Shaping a minibinder against a phosphate-binding protein

The starting design is a helical, 91-residue minibinder that sits against a helical stretch and nearby loops of its target, a phosphate ABC transporter substrate-binding protein from Pseudomonadaceae.

Target sequence: MKPLLTAMFGATLATASTLASAEVAVIMNAGASAAPSQAEVANIFLGKDTSLKGLDQKGWNPTKERFYSALTNKNESQLKSYWSGLVFTGKGQPLQSVDDDAAVIAKVGSEANAIGYIDTSAVNDKVKVLFTLP

Starting design: SLKAELLAAAISEMRKKVKNADLPKEIEKHRDDIIELFESIYKELFSQVGDSEKSLIKLYKTLNKNVVKQLEYFKNMKSEDEWLDYYDQLS

Predicted complex (target, then binder):
């Protein structure tokens, strides 16, 4: 009866390890027909493509850090420098920002052309997940 | 140097335009913050451009034109939160 206890304990630890890699979900309206690729979403959130309305989050938070790092390989200072240059050479305007994951879900749910990012733990049945980022 | 002269002129013209702009009541108290932000951005952009007369004059003209566009954008702001968000994204 000794080997059964060890196997159960080991399986539990392996499951907990997968929760340490929190992911970001890129979301749109549940009824949206658009299915932009990861590269197209990067262009939207860098202001290069305005065909969809990219929703940013106010401030700098862990979800936003993961999103821009994974999608664009930019940290906070790089992103701010990119946007100040884009805006001040007349090549774009800042994205609309909302307060948090719940505000992104609400806005995406009310606007078919809106696209946003949230922590995967916040995903519900009111939105469609296009893809996730690590 | 030409870079230093054009930067100083660009900042001087920007400060005059911001000081004279009609701003919404909600963001009027941030007039000095606008100047500080724009000055910081101008200094960064001039530090990144080369030393050729053509490039410097192009940047100077672009910034003078674009400051008018940004002030027009501010005239359409409906709340202080929109200014704070703009500032947070660019500062």
């Amino acid at each position: 009866m000794k080997p059964l206890l060890t196997a159960m304990f080991g399986a539990t630890l392996a499951t907990a390890s997968t929760l340490a890699s929190a992911e970001v979900a890129v979301i749109m309206n549940a009824g949206a027909s658009a299915a932009p690729s990861q590269a197209e979403v990067a262009n939207i959130f860098l202001g290069k493509d305005t065909s969809l309305k990219g929703l940013d989050q106010k401030g700098w938070n862990p979800t936003k850090e993961r999103f821009y790092s994974a999608l664009t390989n930019k940290n906070e200072s790089q992103l701010k420098s990119y946007w100040s240059g884009l805006v001040f050479t007349g090549k774009g305007q800042p994205l609309q920002s909302v307060d948090d994951d719940a505000a992104v879900i609400a806005k995406v749910g009310s606007e078919a052309n809106a696209i946003g990012y949230i922590d995967t733990s916040a995903v519900n049945d009111k939105v469609k997940v296009l893809f996730t980022l690590p | 140097s030409l870079k230093a002269e054009l930067l100083a002129a660009a900042i001087s013209e920007m400060r005059k335009k911001v000081k004279n702009a009609d701003l919404p009541k909600e963001i009027e108290k941030h007039r000095d913050d606008i100047i500080e932000l724009f000055e910081s951005i101008y200094k960064e952009l001039f530090s990144q451009v080369g030393d050729s007369e053509k490039s410097l004059i192009k940047l100077y003209k672009t910034l003078n034109k674009n400051v008018v566009k940004q002030l027009e954008y501010f005239k359409n702001m409906k709340s202080e939160d929109e200014w704070l968000d703009y500032y947070d994204q660019l500062s």

Binder helices 2 and 3 surround target Phe88 with Phe38, Ile41, Tyr42, Leu63, Asn66 and Gln70. Helix 4 rests Leu90 on target Trp83, Ser84 and Val87, and makes polar contacts with target Lys80 and Ser97. All structures and binding effects here are a prediction model's educated guesses, not measurements.

Each variant is built on the best design so far and compared with it. Mutations always refer to the binder.

1. Q: What do L45Q and L63V do?

A: The modelled interaction gets weaker. Leu63 in helix 3 packs against target Phe88, which the shorter valine only grazes. Position 45 in helix 2 skims the target before and after. Thinner packing around Phe88 is a plausible cause, though the mutations are not tested separately.

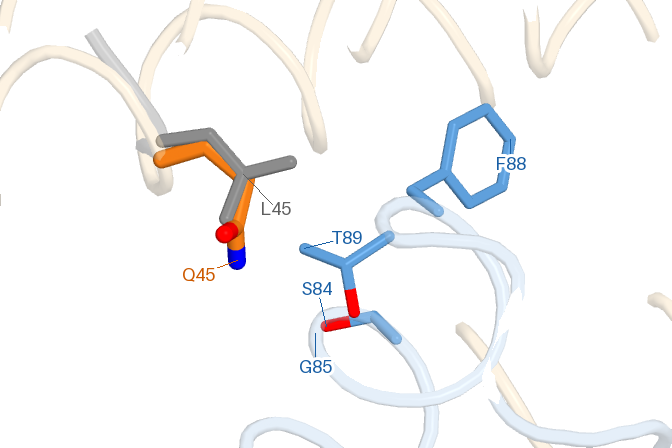
L45Q beside target Ser84, Gly85, Phe88 and Thr89, with the old side chain gray, the new one orange and target residues blue. Only one of the repeated predictions is pictured each time, with dashes for its possible hydrogen bonds; the text counts only contacts that most of the models share.

2. Q: How does the design fare with L45V and S91P?

A: It is far less likely to bind, by the model, and has no reliable placement on the target. The terminal Ser91 had made a backbone hydrogen bond to target Lys80. Proline may distort that end, or valine may suit helix 2 poorly.

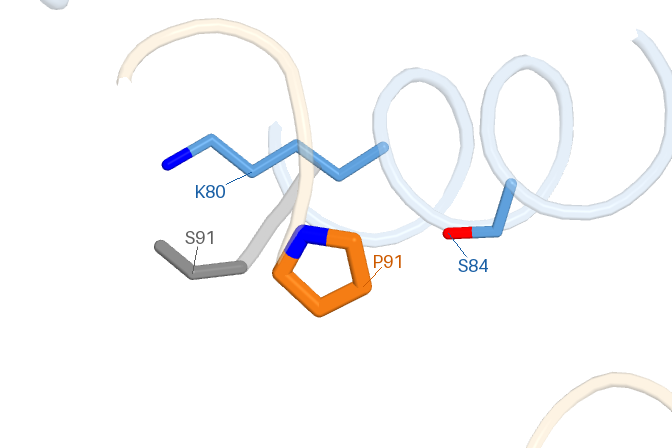
S91P with target Lys80 and Ser84.

3. Q: What follows from Q89R and S91D?

A: Predicted binding is about unchanged. In helix 4, Arg89 keeps glutamine's hydrogen bond to target Ser97 and loses the one to the Leu95 backbone, but gains a salt bridge to Asp56 and packing on Pro94. Binder Asp91 preserves the backbone bond to target Lys80.

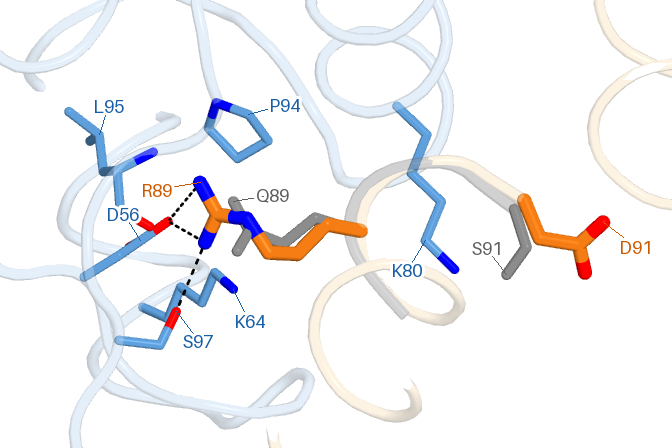
Q89R and S91D with target Asp56, Lys64, Lys80, Pro94, Leu95 and Ser97.

4. Q: What about E44R with Q70D?

A: The variant performs about equally in silico. In helix 2, Glu44 hydrogen-bonds to target Ser81; arginine packs there and bonds to Ser84 instead. In helix 3, the shorter Asp70 mostly gives up glutamine's packing on target Phe88. A gain and a loss may cancel.

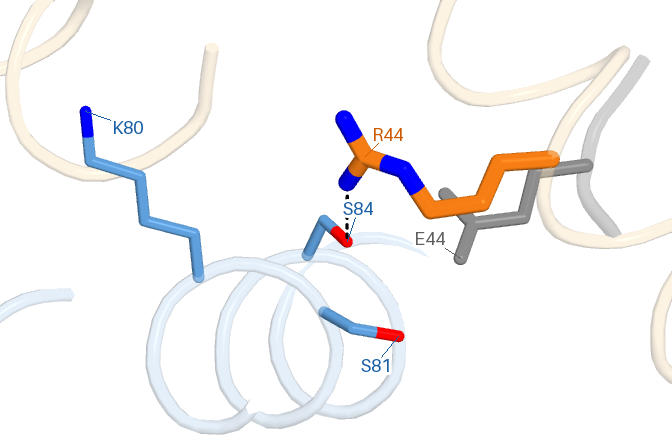
E44R with target Lys80, Ser81 and Ser84.

5. Q: What is the effect of N66Y and D85E?

A: This is expected to be a weaker binder. Tyr66 in helix 3 spreads over target Phe88, Thr89 and Gly90 but loses asparagine's hydrogen bond to the Val87 backbone. Glu85 in helix 4 trades a bond to target Ser97 for packing on Lys58. The added packing apparently cannot replace those bonds.

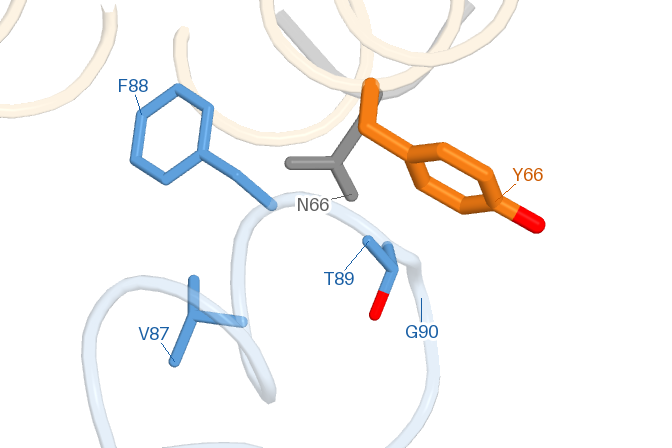
N66Y with target Val87, Phe88, Thr89 and Gly90.

6. Q: What happens with G50S and K54E?

A: The modelled interaction holds about level. Neither position 50, in a loop, nor position 54, in helix 3, touches the target consistently before or after, which may be why even a charge reversal is tolerated.

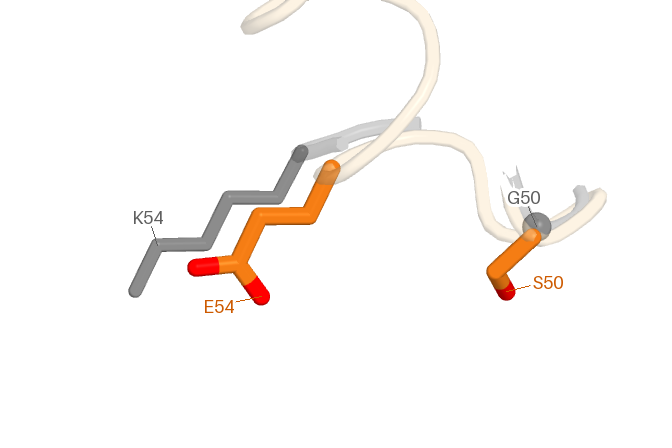
G50S and K54E, with no target residue close enough to draw.

7. Q: Where do L45I and Q89H leave the design?

A: It is about as likely to bind, by the model. Ile45 stays nonpolar and, like leucine, only brushes the target. His89 exchanges hydrogen bonds to target Leu95 and Ser97 for one to Asp56, plus packing on Pro94 and Leu95, seemingly an even trade.

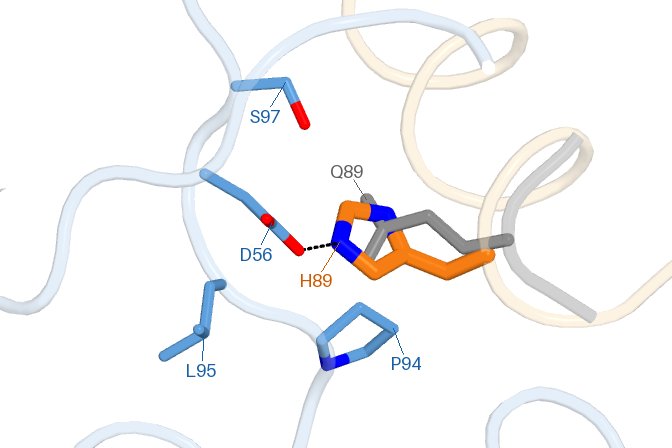
Q89H with target Asp56, Pro94, Leu95 and Ser97.

8. Q: What comes of L7K and Q89R?

A: The variant outperforms the starting design in silico, and both mutations carry forward. Arg89 again pairs with target Asp56 and bonds to Ser97, despite the like charge of nearby Lys64. Binder Gln70 adds packing on target Val87. Position 7 in helix 1 stays off the interface. Since Q89R brought no gain alongside S91D, the salt bridge cannot take sole credit.

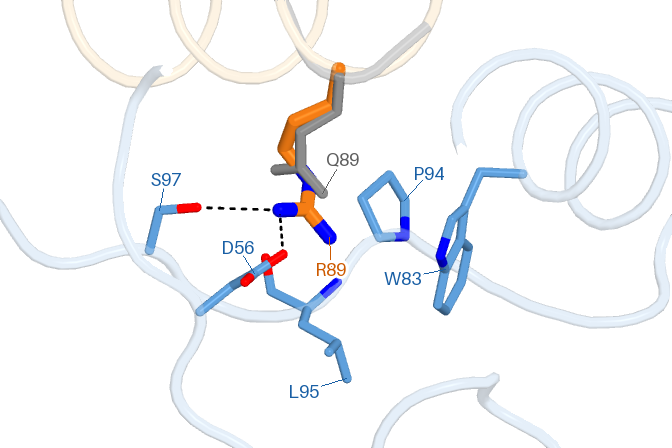
Q89R with target Asp56, Trp83, Pro94, Leu95 and Ser97.

9. Q: How do D85T and L90E affect binding?

A: The modelled interaction gets much weaker, with no dependable bound arrangement. Asp85 had bonded to target Ser97, and Leu90 had packed on target Trp83, Ser84 and Val87. Putting a charge against that largely nonpolar patch is probably costly, although D85T may contribute.

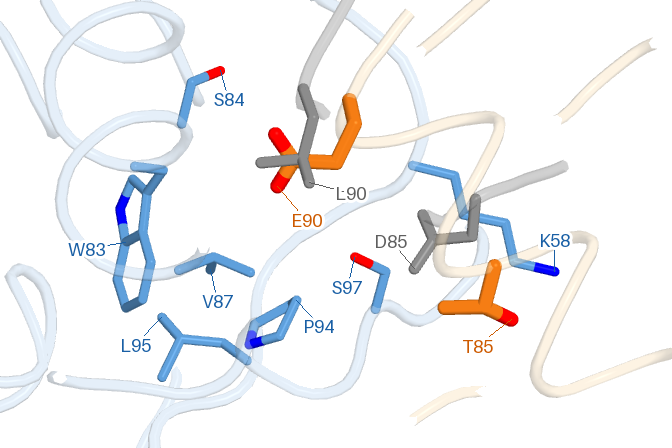
L90E and D85T with target Lys58, Trp83, Ser84, Val87, Pro94, Leu95 and Ser97.

10. Q: What do K17Q and F74I bring?

A: The result is expected to be a stronger binder and becomes the best design so far. Neither position, in helices 1 and 3 respectively, has lasting target contact before or after. Binder Asp85 newly packs on target Lys58, but the contacts do not clearly explain the gain.

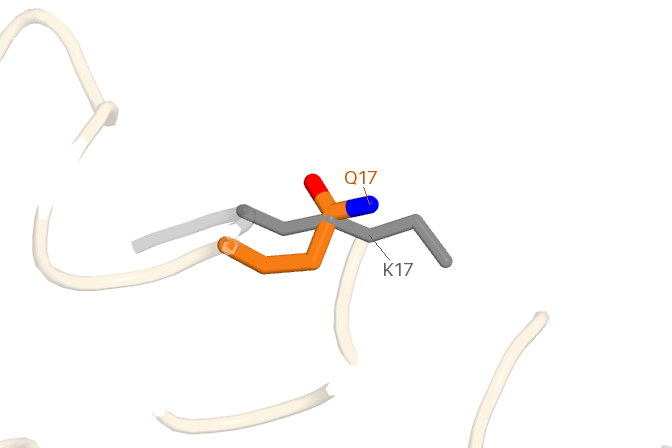
K17Q, with no target residue close enough to draw.

11. Q: What changes with E13R and Y42F?

A: Predicted binding stays much the same. Phe42 in helix 2 packs on target Phe88 as tyrosine did, suggesting that the hydroxyl is dispensable. Position 13 in helix 1 remains away from the target, and binder Asp85 loses its packing on target Lys58.

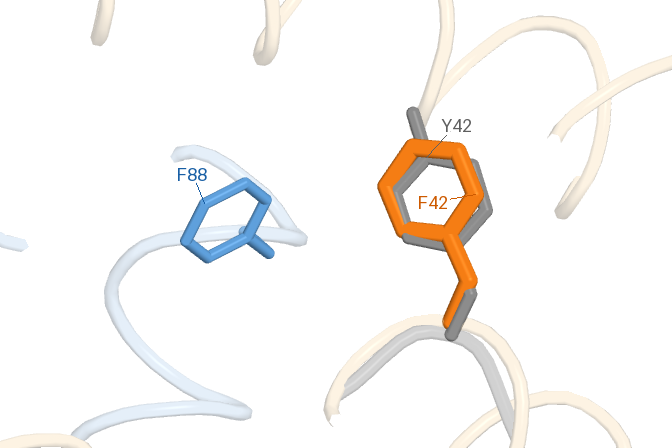
Y42F with target Phe88.

12. Q: How do F38W and L90W play out?

A: The variant underperforms badly in silico. Trp38 in helix 2 still packs on target Phe88, and Trp90 reaches beyond target Trp83 and Ser84 to Val87, Phe88 and Pro94. New polar contacts appear, but binder Tyr42 leaves target Phe88, Gln70 leaves Val87, and Asp85 loses its bond to Ser97. The bulky rings may disturb a close fit.

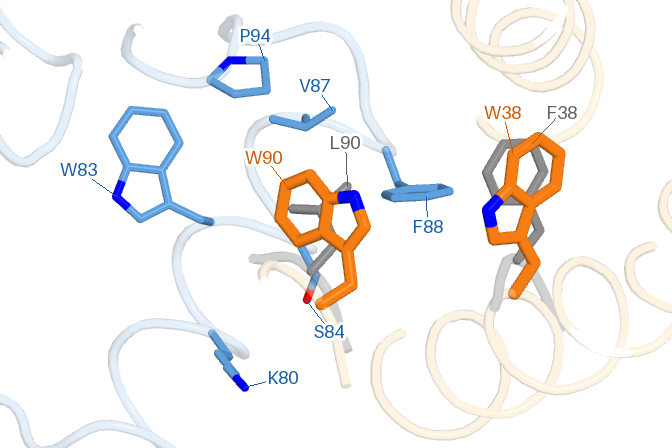
L90W and F38W with target Lys80, Trp83, Ser84, Val87, Phe88 and Pro94.

13. Q: What results from D85R and D88K?

A: By the model, the design is much less likely to bind, and its placement becomes uncertain. In helix 4, Asp85 had touched target Lys58 and bonded to Ser97, while Asp88 had formed a salt bridge with target Lys80. Two positive side chains facing those lysines are probably repelled.

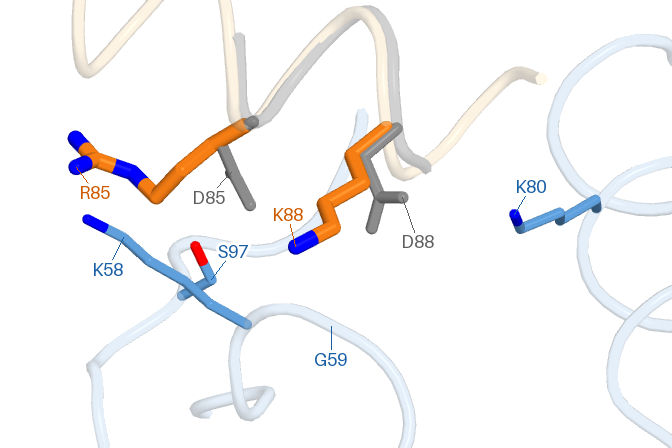
D88K and D85R laid onto the earlier design's pose, with target Lys58, Gly59, Lys80 and Ser97.

14. Q: What do E44K and V67A do?

A: The modelled interaction gets stronger, and both are kept. Where glutamate bonded only to target Ser81, Lys44 bonds to that serine's side chain and backbone and to Ser84. Ala67 in helix 3 packs on target Phe88, which valine did not steadily touch. Binder Leu45 settles on target Gly85, and Asn66 bonds to the Phe88 backbone. The smaller alanine may allow closer seating, but either mutation could be responsible.

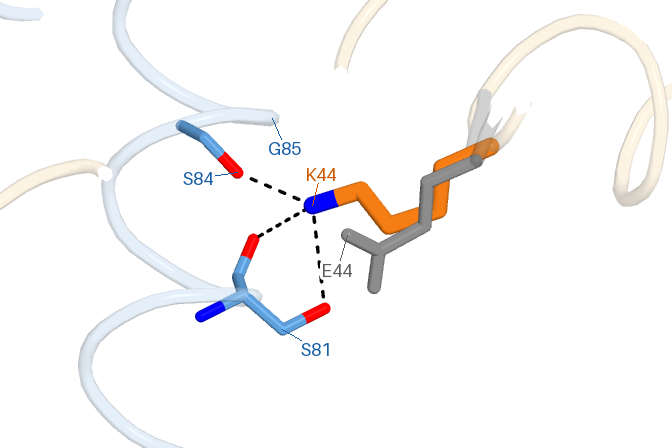
E44K with target Ser81, Ser84 and Gly85.

15. Q: How does the design respond to L45E and L63N?

A: It is expected to be a weaker binder. The leucines had packed on target Gly85 and Phe88 respectively, and their polar replacements make only glancing contact. As in variant 1, lost nonpolar packing is the likely cost.

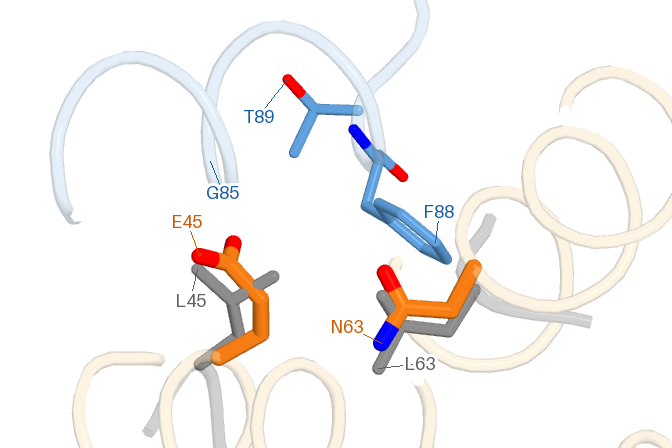
L45E and L63N with target Gly85, Phe88 and Thr89.

16. Q: What is the outcome of N66F and Y73L?

A: The variant underperforms in silico. Phe66 covers target Phe88, Thr89 and Gly90 but cannot supply asparagine's hydrogen bond to the Phe88 backbone. Leu73 in helix 3 loses tyrosine's packing on target Gln93. Together with variant 5, this suggests that position 66 prefers a hydrogen-bonding amide to a ring, though both tests include a second mutation.

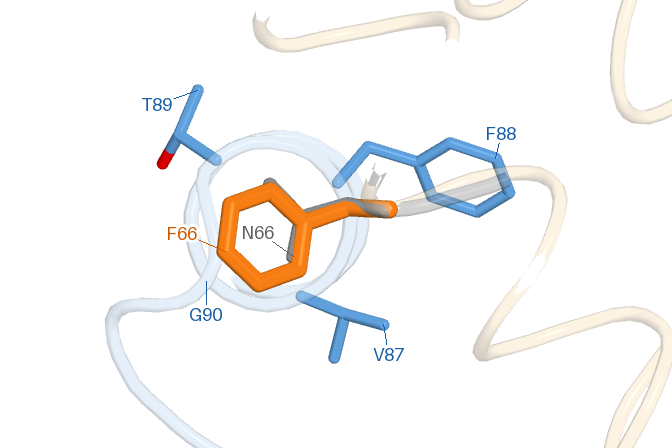
N66F with target Val87, Phe88, Thr89 and Gly90.

The best design overall is variant 14, carrying L7K, K17Q, E44K, V67A, F74I and Q89R. It is expected to be a much stronger binder than the starting design, and its interface is predicted with confidence.

Final design: SLKAELKAAAISEMRKQVKNADLPKEIEKHRDDIIELFESIYKKLFSQVGDSEKSLIKLYKTLNKNAVKQLEYIKNMKSEDEWLDYYDRLS

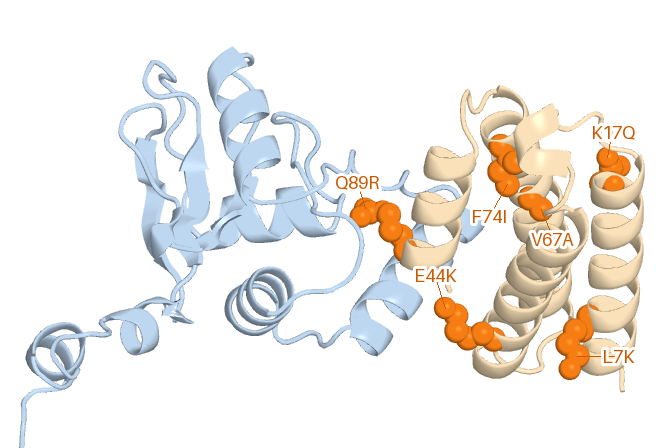
The final complex, with the target pale blue, the binder pale orange and side chains that differ from the start as orange spheres.

What does this target want from a binder? Every variant pairs two mutations, so preferences at single positions are inferences. The predictions favor a snug, mostly nonpolar pocket around target Phe88, lined by binder Phe38, Ile41, tyrosine or phenylalanine at 42, Leu63 and a small Ala67. They also favor leucine or isoleucine at 45, near target Gly85, and Leu90 against target Trp83 and Ser84.

Around this core, the predictions favor matched polar partners: binder Asn66 for the target backbone at Phe88, Lys44 for target Ser81 and Ser84, Asp85 for target Ser97, Asp88 for target Lys80, and Arg89 for target Asp56. They argue against shorter or polar replacements for Leu63, polar residues at 45, rings at 66, paired tryptophans at 38 and 90, a charge at 90, proline at 91, and positive charges at 85 and 88 facing the target's lysines.